# Edits to a Minibinder Against the Flp Pilus Assembly Protein TadD

The target is the Flp pilus assembly protein TadD from *Actinoplanes campanulatus*.

Target sequence: MRFERHGDPSDLEEAIATGRRVVADSPVDHPDRATILANLGCALHSHAELDEAVTVHEQAVRATPPDDPDLAGRLTDLGGAFIARFQLTGARGDLRTAVRVLRKATR

Starting binder sequence: EKEKEKEKEKEKEDDKYFKKLLKEIESLSKFLKKRYPDVPSDPDDPNDPEGQAKKLKKKMKEKGGSFKEGLEALLLFLEAFEKFLEKEEKKKKQ

Folding the sequences together gives this model.
Amino acid sequence: MRFERHGDPSDLEEAIATGRRVVADSPVDHPDRATILANLGCALHSHAELDEAVTVHEQAVRATPPDDPDLAGRLTDLGGAFIARFQLTGARGDLRTAVRVLRKATR
Amino acid sequence: EKEKEKEKEKEKEDDKYFKKLLKEIESLSKFLKKRYPDVPSDPDDPNDPEGQAKKLKKKMKEKGGSFKEGLEALLLFLEAFEKFLEKEEKKKKQ
Repeated sequence: MRFERHGDPSDLEEAIATGRRVVADSPVDHPDRATILANLGCALHSHAELDEAVTVHEQAVRATPPDDPDLAGRLTDLGGAFIARFQLTGARGDLRTAVRVLRKATR
Repeated sequence: EKEKEKEKEKEKEDDKYFKKLLKEIESLSKFLKKRYPDVPSDPDDPNDPEGQAKKLKKKMKEKGGSFKEGLEALLLFLEAFEKFLEKEEKKKKQ
């Protein structure tokens, strides 16, 4: 029934709605907040909600301690969202920001 | 035993990110070709983003790679891409 609709746009929309609700219900100091935000950002990116994807990925990076081994991956996901927005809009600023963010991921 | 399981999980995560980064380079390469159909494809020119994309794609299909290697590859591609776009903008203003 519901399982046969894998990859269906309505399933992605449900995941986004759930992710938004989980973020809204989570306290800012929740130990998994950065992971929750990162997963939501990826779903938003896949759904082409690129402005919100960038915002949410920025929040995930901010919620990630500087010595966290996941920081590089979260910066990389943020860069990918900027690249996707550049591809859609042609905004060169997003491409330059993607380069800056990805350089931070290599450090 | 837990150390081996942790290493296996890290290796799977690295491979997943490497493949994601390679797909990103492919997506940008398609975008570049669509926008600039006459773009050269010289793998020996470090400022040619299509040439660099082909070289990296071939190398990485043969060997795979780490997350760090994929990230450095994407950065090199993006830097070449920016230089190419700058050059194209100057041509249009002349």

Everything reported here, structures and outcomes alike, was computed by a structural model and not measured; the effects are likely, but unverified.

## L78F and E89A

This design changed two positions on the binder's helix 3, and the pair is predicted to impair binding by a large margin, so the template stayed as it was. In the template, Leu78 lay against the target's Ile83 and Val99, while Glu89 formed a salt bridge with the target's Arg92. With both swaps in place, the model settled on no dependable arrangement, so no new contacts can be read. Alanine has no charge to offer Arg92, and phenylalanine is bulkier than leucine; either could have contributed, and the design does not separate them.

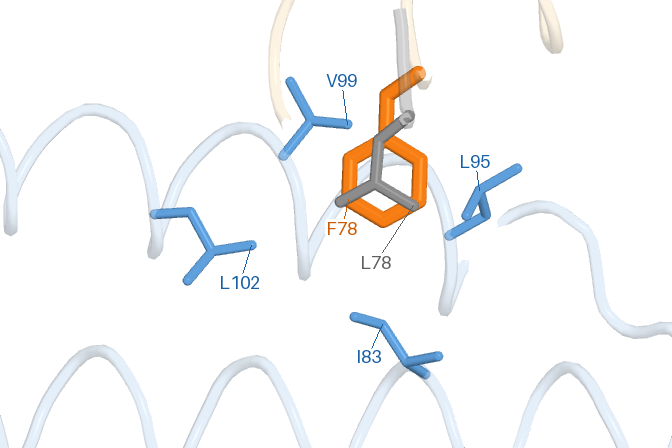
Close-up of L78F, with the old side chain in gray, the new one in orange and the target's Ile83, Leu95, Val99 and Leu102 in blue. The close-ups each come from a single predicted structure, whose polar contacts are dashed; the description keeps to bonds found in a majority of the models.

## L78W and L85D

The modelled interaction got weaker with this pair on helix 3, and neither swap was kept. Trp78 still reached the target's Ile83 but exchanged Val99 for Leu95. Leu85 had rested on the target's Arg92, and Asp85 formed a salt bridge with it instead. Elsewhere, Ser27 lost its hydrogen bond to the target's Gln87, Leu28 lost its contacts with Ile83 and Gln87, and the binder's Arg35 came near Arg92, positive beside positive. The new salt bridge evidently did not make up for these losses, perhaps because the larger tryptophan disturbed the neighboring packing.

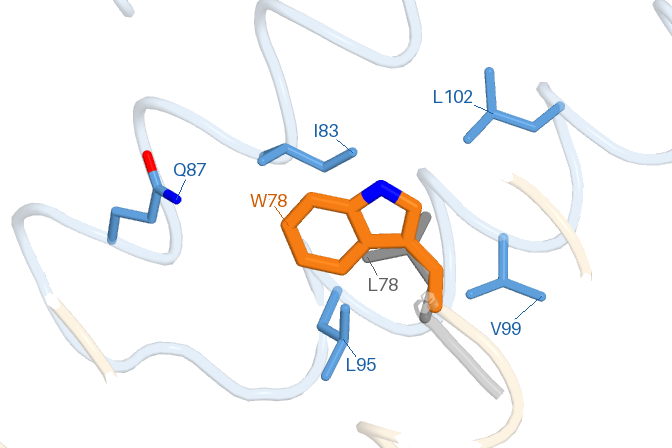
Close-up of L78W, with the target's Ile83, Gln87, Leu95, Val99 and Leu102 drawn.

## L71V and E79S

Together these helix 3 swaps are predicted to be harmful, and the template was unchanged. Leu71 had touched the target's Leu102, Ala105 and Thr106; the shorter Val71 kept Leu102 and Thr106 but lost Ala105. Glu79 had paired with the target's Arg103, whereas Ser79 held no lasting contact. Leu74 did gain a contact with Ile83. A smaller hydrophobic side chain and a missing charge both plausibly cost something, in proportions the design leaves open.

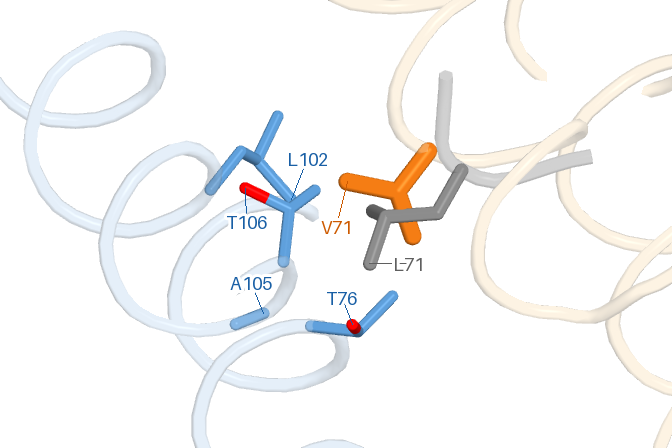
Close-up of L71V, with the target's Thr76, Leu102, Ala105 and Thr106 drawn.

## K68L and E79K

This pair is predicted to improve binding, and both swaps were carried forward. Lys68, on helix 3, had only grazed the target's Thr106; Leu68 rested firmly against it. Lys79 gave up the salt bridge that Glu79 had made with the target's Arg103. Tyr17 and Leu71 both gained contact with the target's Thr76, though Leu71 let go of Leu102. The added hydrophobic contact at position 68 is a reasonable explanation, but the gain belongs to the pair.

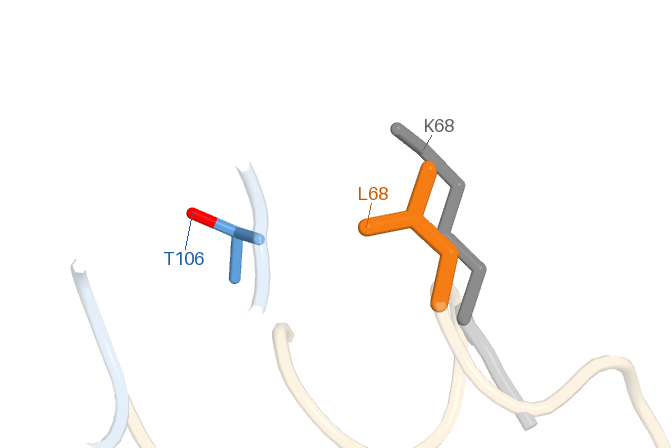
Close-up of K68L, with the target's Thr106 drawn.

## Y17N and K20D

Near the start of helix 1, these two swaps are predicted to impair binding, and the template kept its tyrosine and lysine. Tyr17's side chain had hydrogen-bonded to the backbone of the target's Gly73 and to Asp77, while also lying against Gly73, Thr76 and Asp77. Asn17 kept none of this. Lys20 had formed a salt bridge with Asp77; Asp20, now carrying the same charge as that residue, merely brushed the target's Arg2. Leu21 also lost Thr76, and the binder's Lys79 came close to the like-charged Arg103. Losing an aromatic ring and a favorable charge pair fits the decline.

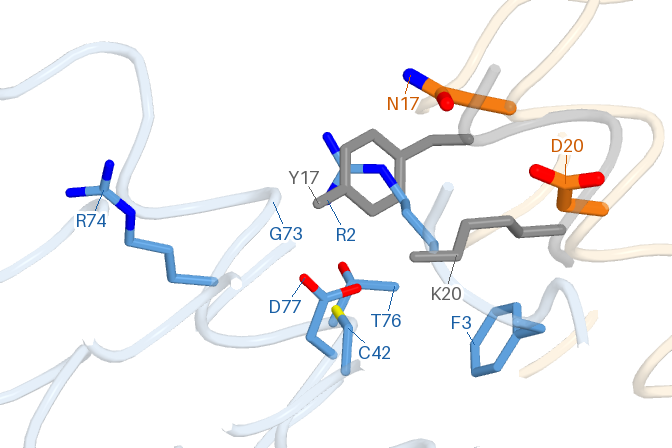
Close-up of Y17N and K20D, with the target's Arg2, Phe3, Cys42, Gly73, Arg74, Thr76 and Asp77 drawn.

## D15K and F31W

With these helix 1 swaps the modelled interaction got stronger, and both entered the template. Phe31 had lain against the target's Phe86 and Gln87. Trp31 kept both contacts and added a side-chain hydrogen bond to the backbone of Gln87. Position 15 had no lasting contact before or after the change. Tryptophan can combine aromatic packing with a polar N–H, which probably helped here, although a contribution from Lys15 cannot be excluded.

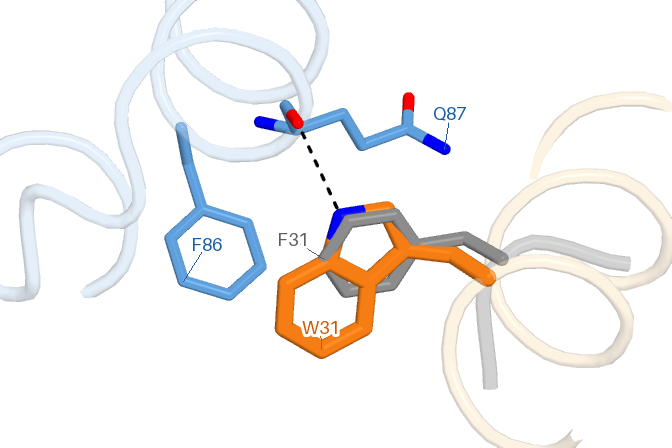
Close-up of F31W, with the target's Phe86 and Gln87 drawn.

## Y17I and E86D

This combination is predicted to be harmful and was not adopted. Ile17 held none of Tyr17's contacts with the target's Gly73, Thr76 and Asp77. On helix 3, Glu86 had just skimmed the target's Arg92, and Asp86 formed a salt bridge with it. Leu71 regained Leu102, Phe67 lost Gly73, and the binder's Glu13 no longer sat near the like-charged Asp70. The design fell despite the new salt bridge; isoleucine, though hydrophobic, lacks tyrosine's hydroxyl and ring, which may be why.

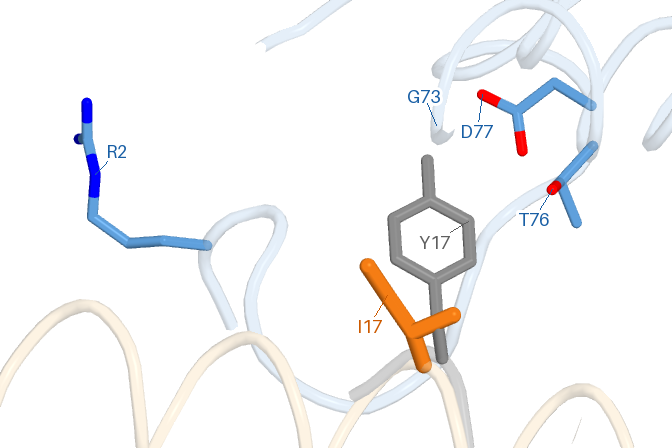
Close-up of Y17I, with the target's Arg2, Gly73, Thr76 and Asp77 drawn.

## K59E and K79D

Turning two lysines into acids, one on helix 2 and one on helix 3, is predicted to improve binding, and both swaps were carried forward. Neither position held a lasting contact with the target before or after, so the contacts do not explain the gain.

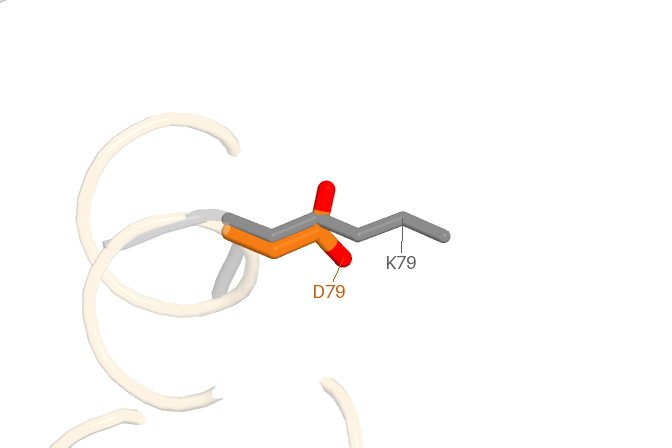
Close-up of K79D, with no target residue close enough to be drawn.

## F67L and L78D

Binding is predicted to be impaired severely by this helix 3 pair, and the template stayed put. Phe67 had lain against the target's Ala72, Gly73 and Thr76, and Leu78 against Val99. The model gave no reliable placement for the changed design, so its contacts cannot be described. A charged aspartate is a poor match for a hydrophobic neighbor such as Val99, which may account for part of the drop; the share due to Leu67 is unknown.

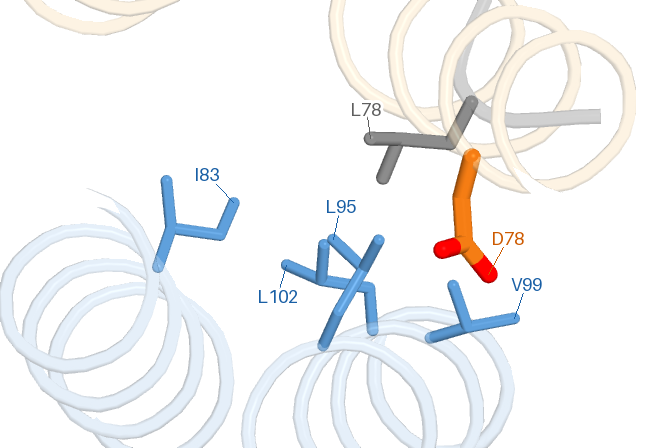
Close-up of L78D, the variant laid onto the earlier design's pose, with the target's Ile83, Leu95, Val99 and Leu102 drawn.

## L28Y and F81N

The modelled interaction got weaker here, and neither swap was retained. Tyr28, on helix 1, touched the same target residues as Leu28: Ile83, Phe86 and Gln87. On helix 3, Phe81 had rested on Phe86 and Leu95, but Asn81 hardly met Leu95 and lost Phe86. Both of Ser27's hydrogen bonds to Gln87 also vanished. Replacing an aromatic side chain with a small polar one beside hydrophobic residues is a likely cause, though Tyr28 may have played a part.

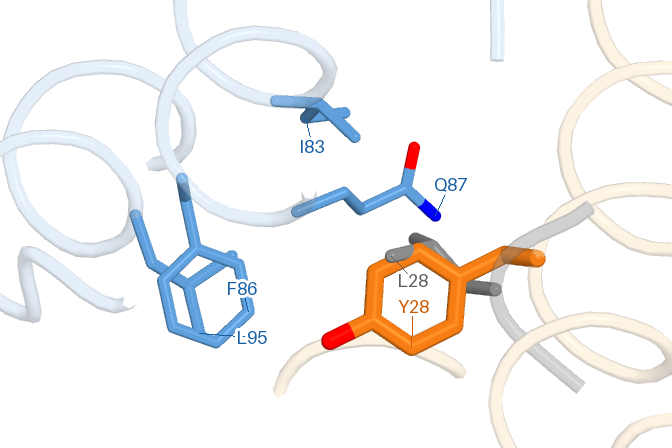
Close-up of L28Y, with the target's Ile83, Phe86, Gln87 and Leu95 drawn.

## S27N and L75Q

This pair is predicted to do great harm, and the template was left alone. Asn27, on helix 1, kept the backbone hydrogen bond to the target's Gln87 but not the side-chain one. On helix 3, Leu75 had lain snugly against Val99, Leu102 and Arg103, and Gln75 made only faint contact with all three. Asp79 gained a salt bridge with Arg103, which did not rescue the design. Polar glutamine probably suits this largely hydrophobic spot poorly.

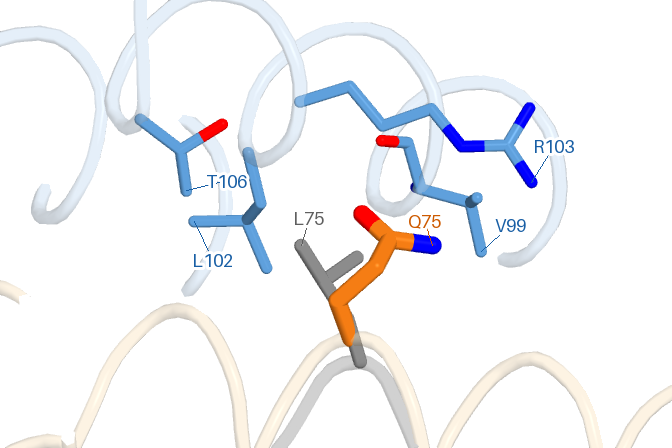
Close-up of L75Q, with the target's Val99, Leu102, Arg103 and Thr106 drawn.

## E24Q and F77M

These swaps are predicted to be harmless: binding came out about level, and the template was not replaced. Gln24, on helix 1, kept Glu24's contact with the target's Ile83. Position 77, on helix 3, had no lasting contact with either side chain. Glutamine is close to glutamate in size, so it can plausibly fill the same place without the charge.

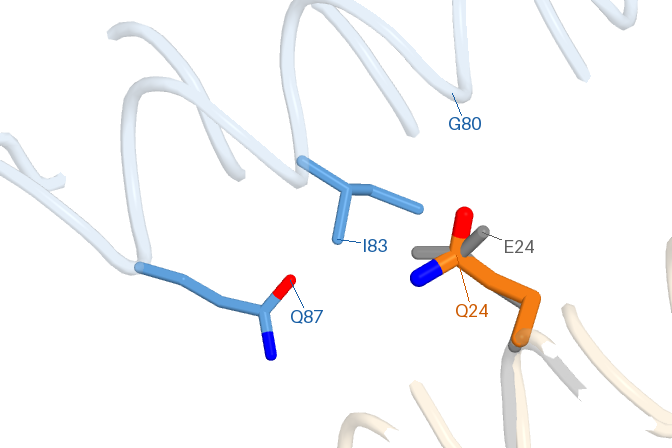
Close-up of E24Q, with the target's Gly80, Ile83 and Gln87 drawn.

## W31L and L68K

Together these swaps are predicted to impair binding, and the template kept Trp31 and Leu68. Leu31 still touched the target's Gln87 but lost Phe86 and the hydrogen bond to Gln87's backbone. Lys68 made just a glancing contact with Thr106. Ser27's backbone hydrogen bond to Gln87 disappeared too. Leucine has neither an aromatic ring nor a polar group, a sensible reason for part of the loss.

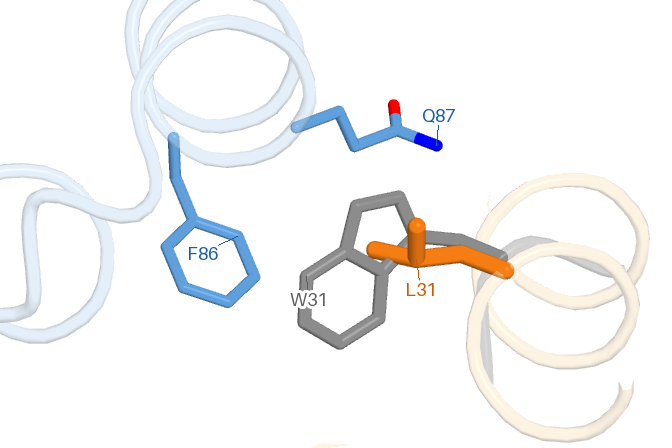
Close-up of W31L, with the target's Phe86 and Gln87 drawn.

## W31N and L74S

A large loss is predicted for this pair, which was not carried forward. Asn31 hydrogen-bonded to the target's Gln87 but no longer lay against Phe86. On helix 3, Leu74 had rested on Leu102, and Ser74 had no steady partner. Other contacts were rearranged: Leu21 met Leu102 and Glu24 met His45, while Tyr17 lost Thr76 and its bond to Gly73's backbone, and Glu13 moved away from Asp70. Both swaps put small polar groups where larger hydrophobic surfaces had been, which may have loosened the original fit.

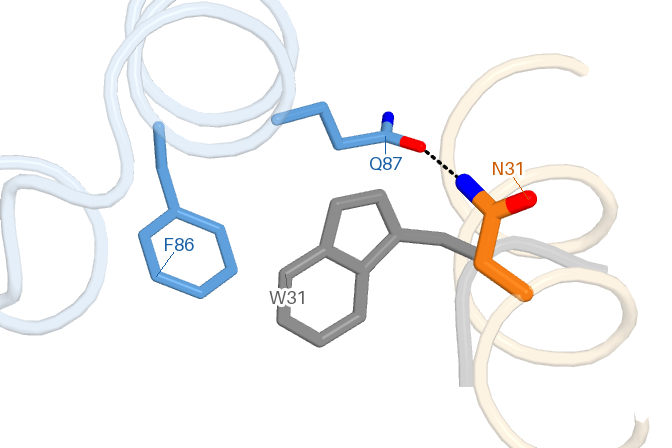
Close-up of W31N, with the target's Phe86 and Gln87 drawn.

## L21P and E24P

Two prolines in helix 1 are predicted to be very harmful, and the template did not take them. Leu21 had only lightly met the target's Thr76, and Pro21 lost even that. Pro24 kept the contact with Ile83, which Leu78 gained as well. Yet Tyr17 lost Thr76 and its hydrogen bond to Asp77, and Glu13 no longer sat near Asp70. Proline disfavors the interior of a helix, so the damage may lie in the helix more than in the replaced contacts.

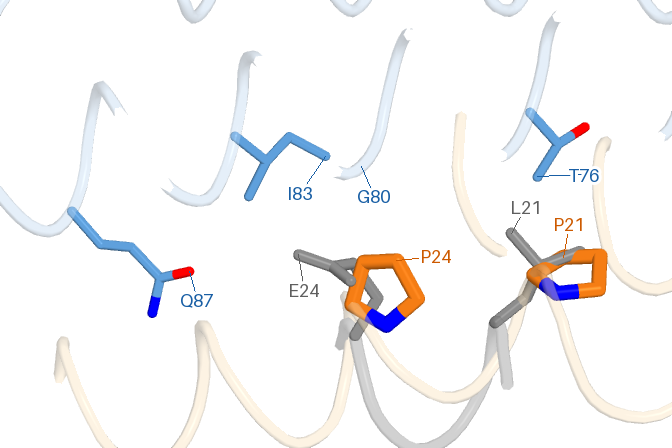
Close-up of E24P and L21P, with the target's Thr76, Gly80, Ile83 and Gln87 drawn.

## Y17Q and W31L

This helix 1 pair is predicted to weaken binding greatly, and neither swap was kept. Gln17 held none of Tyr17's contacts with Gly73, Thr76 and Asp77, and Leu31 kept Gln87 but lost Phe86 and the backbone hydrogen bond. Glu82 gained a salt bridge with the target's Arg96, and Glu13 no longer crowded Asp70. Those changes did not offset the loss of two aromatic side chains, the likeliest common factor.

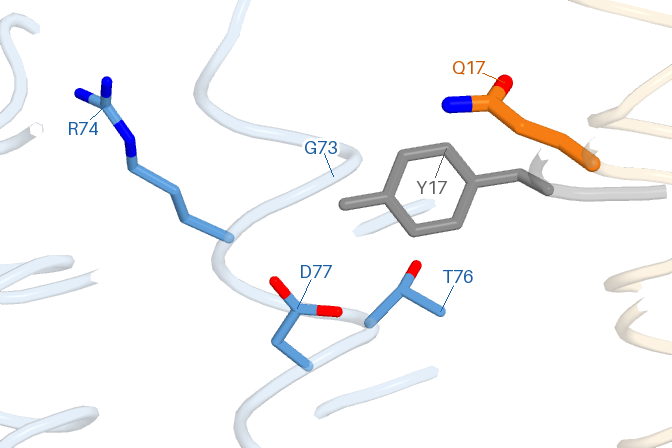
Close-up of Y17Q, with the target's Gly73, Arg74, Thr76 and Asp77 drawn.

## L28V and F67H

Binding is predicted to stay about the same with this pair, and the template was retained. Val28, smaller than leucine, just grazed the target's Ile83 and Gln87 and lost Phe86. His67 kept Ala72 and gained a hydrogen bond to Thr76, but no longer touched Gly73. The new polar contact may have balanced the thinner packing at position 28.

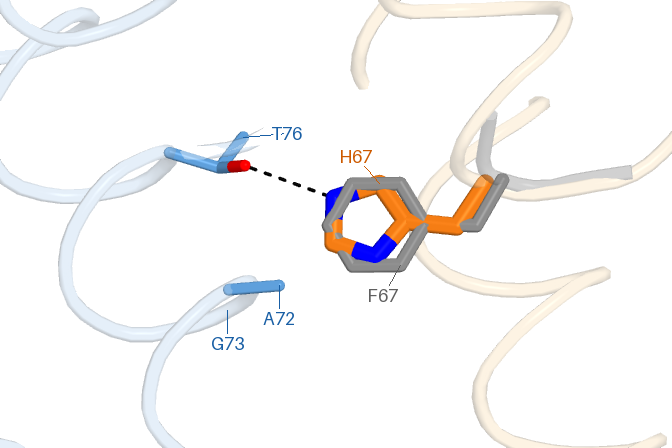
Close-up of F67H, with the target's Ala72, Gly73 and Thr76 drawn.

## The best design

The best design is the template formed by K59E and K79D. Relative to the start it carries D15K, F31W, K59E, K68L and E79D, and it is predicted to bind far better.

Final binder sequence: EKEKEKEKEKEKEDKKYFKKLLKEIESLSKWLKKRYPDVPSDPDDPNDPEGQAKKLKKEMKEKGGSFLEGLEALLLFLDAFEKFLEKEEKKKKQ

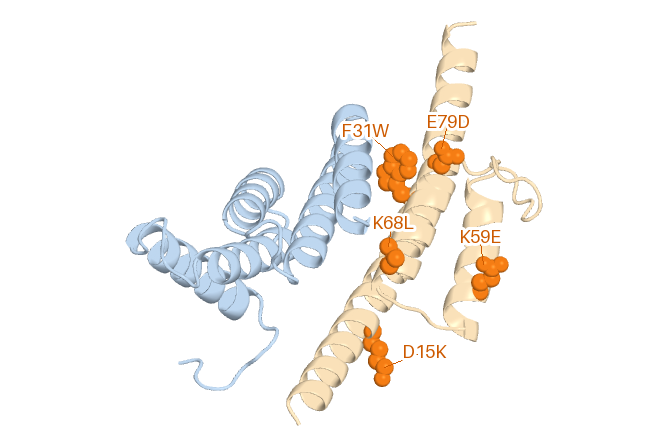
The whole final complex, with the target in pale blue, the binder in pale orange and the side chains that differ from the start as orange spheres.

## What this target wants from a binder

The predictions favor two binder helices, 1 and 3, that present aromatic and hydrophobic side chains with a few well-placed polar or charged ones. On helix 1, tyrosine at 17 looks valuable beside the target's Gly73, Thr76 and Asp77: asparagine, isoleucine and glutamine all lost its contacts, and every design containing them fell, though each had a second swap. Position 31 favors tryptophan against Phe86 and Gln87, since designs with leucine or asparagine there fared worse. Lysine at 20 suits the acidic Asp77. Position 24 appears to tolerate glutamine, but prolines in this helix are best avoided.

On helix 3, leucines at 71, 74, 75 and 78 meet a largely hydrophobic strip that includes Val99 and Leu102. Shorter, polar, charged or bulkier replacements there all came with losses, always alongside another edit. Leucine at 68 is favored over lysine, and phenylalanine at 81 over asparagine, with the same caution. Positions 28 and 67 seem more forgiving, as valine and histidine together cost little.

Charge deserves restraint. The target's Arg92 and Arg103 invite acids, yet new salt bridges with them appeared in designs that fell, and losing the one between Glu79 and Arg103 accompanied both a gain and a loss. The predictions favor securing the hydrophobic and aromatic contacts first, and treating salt bridges as additions, not substitutes.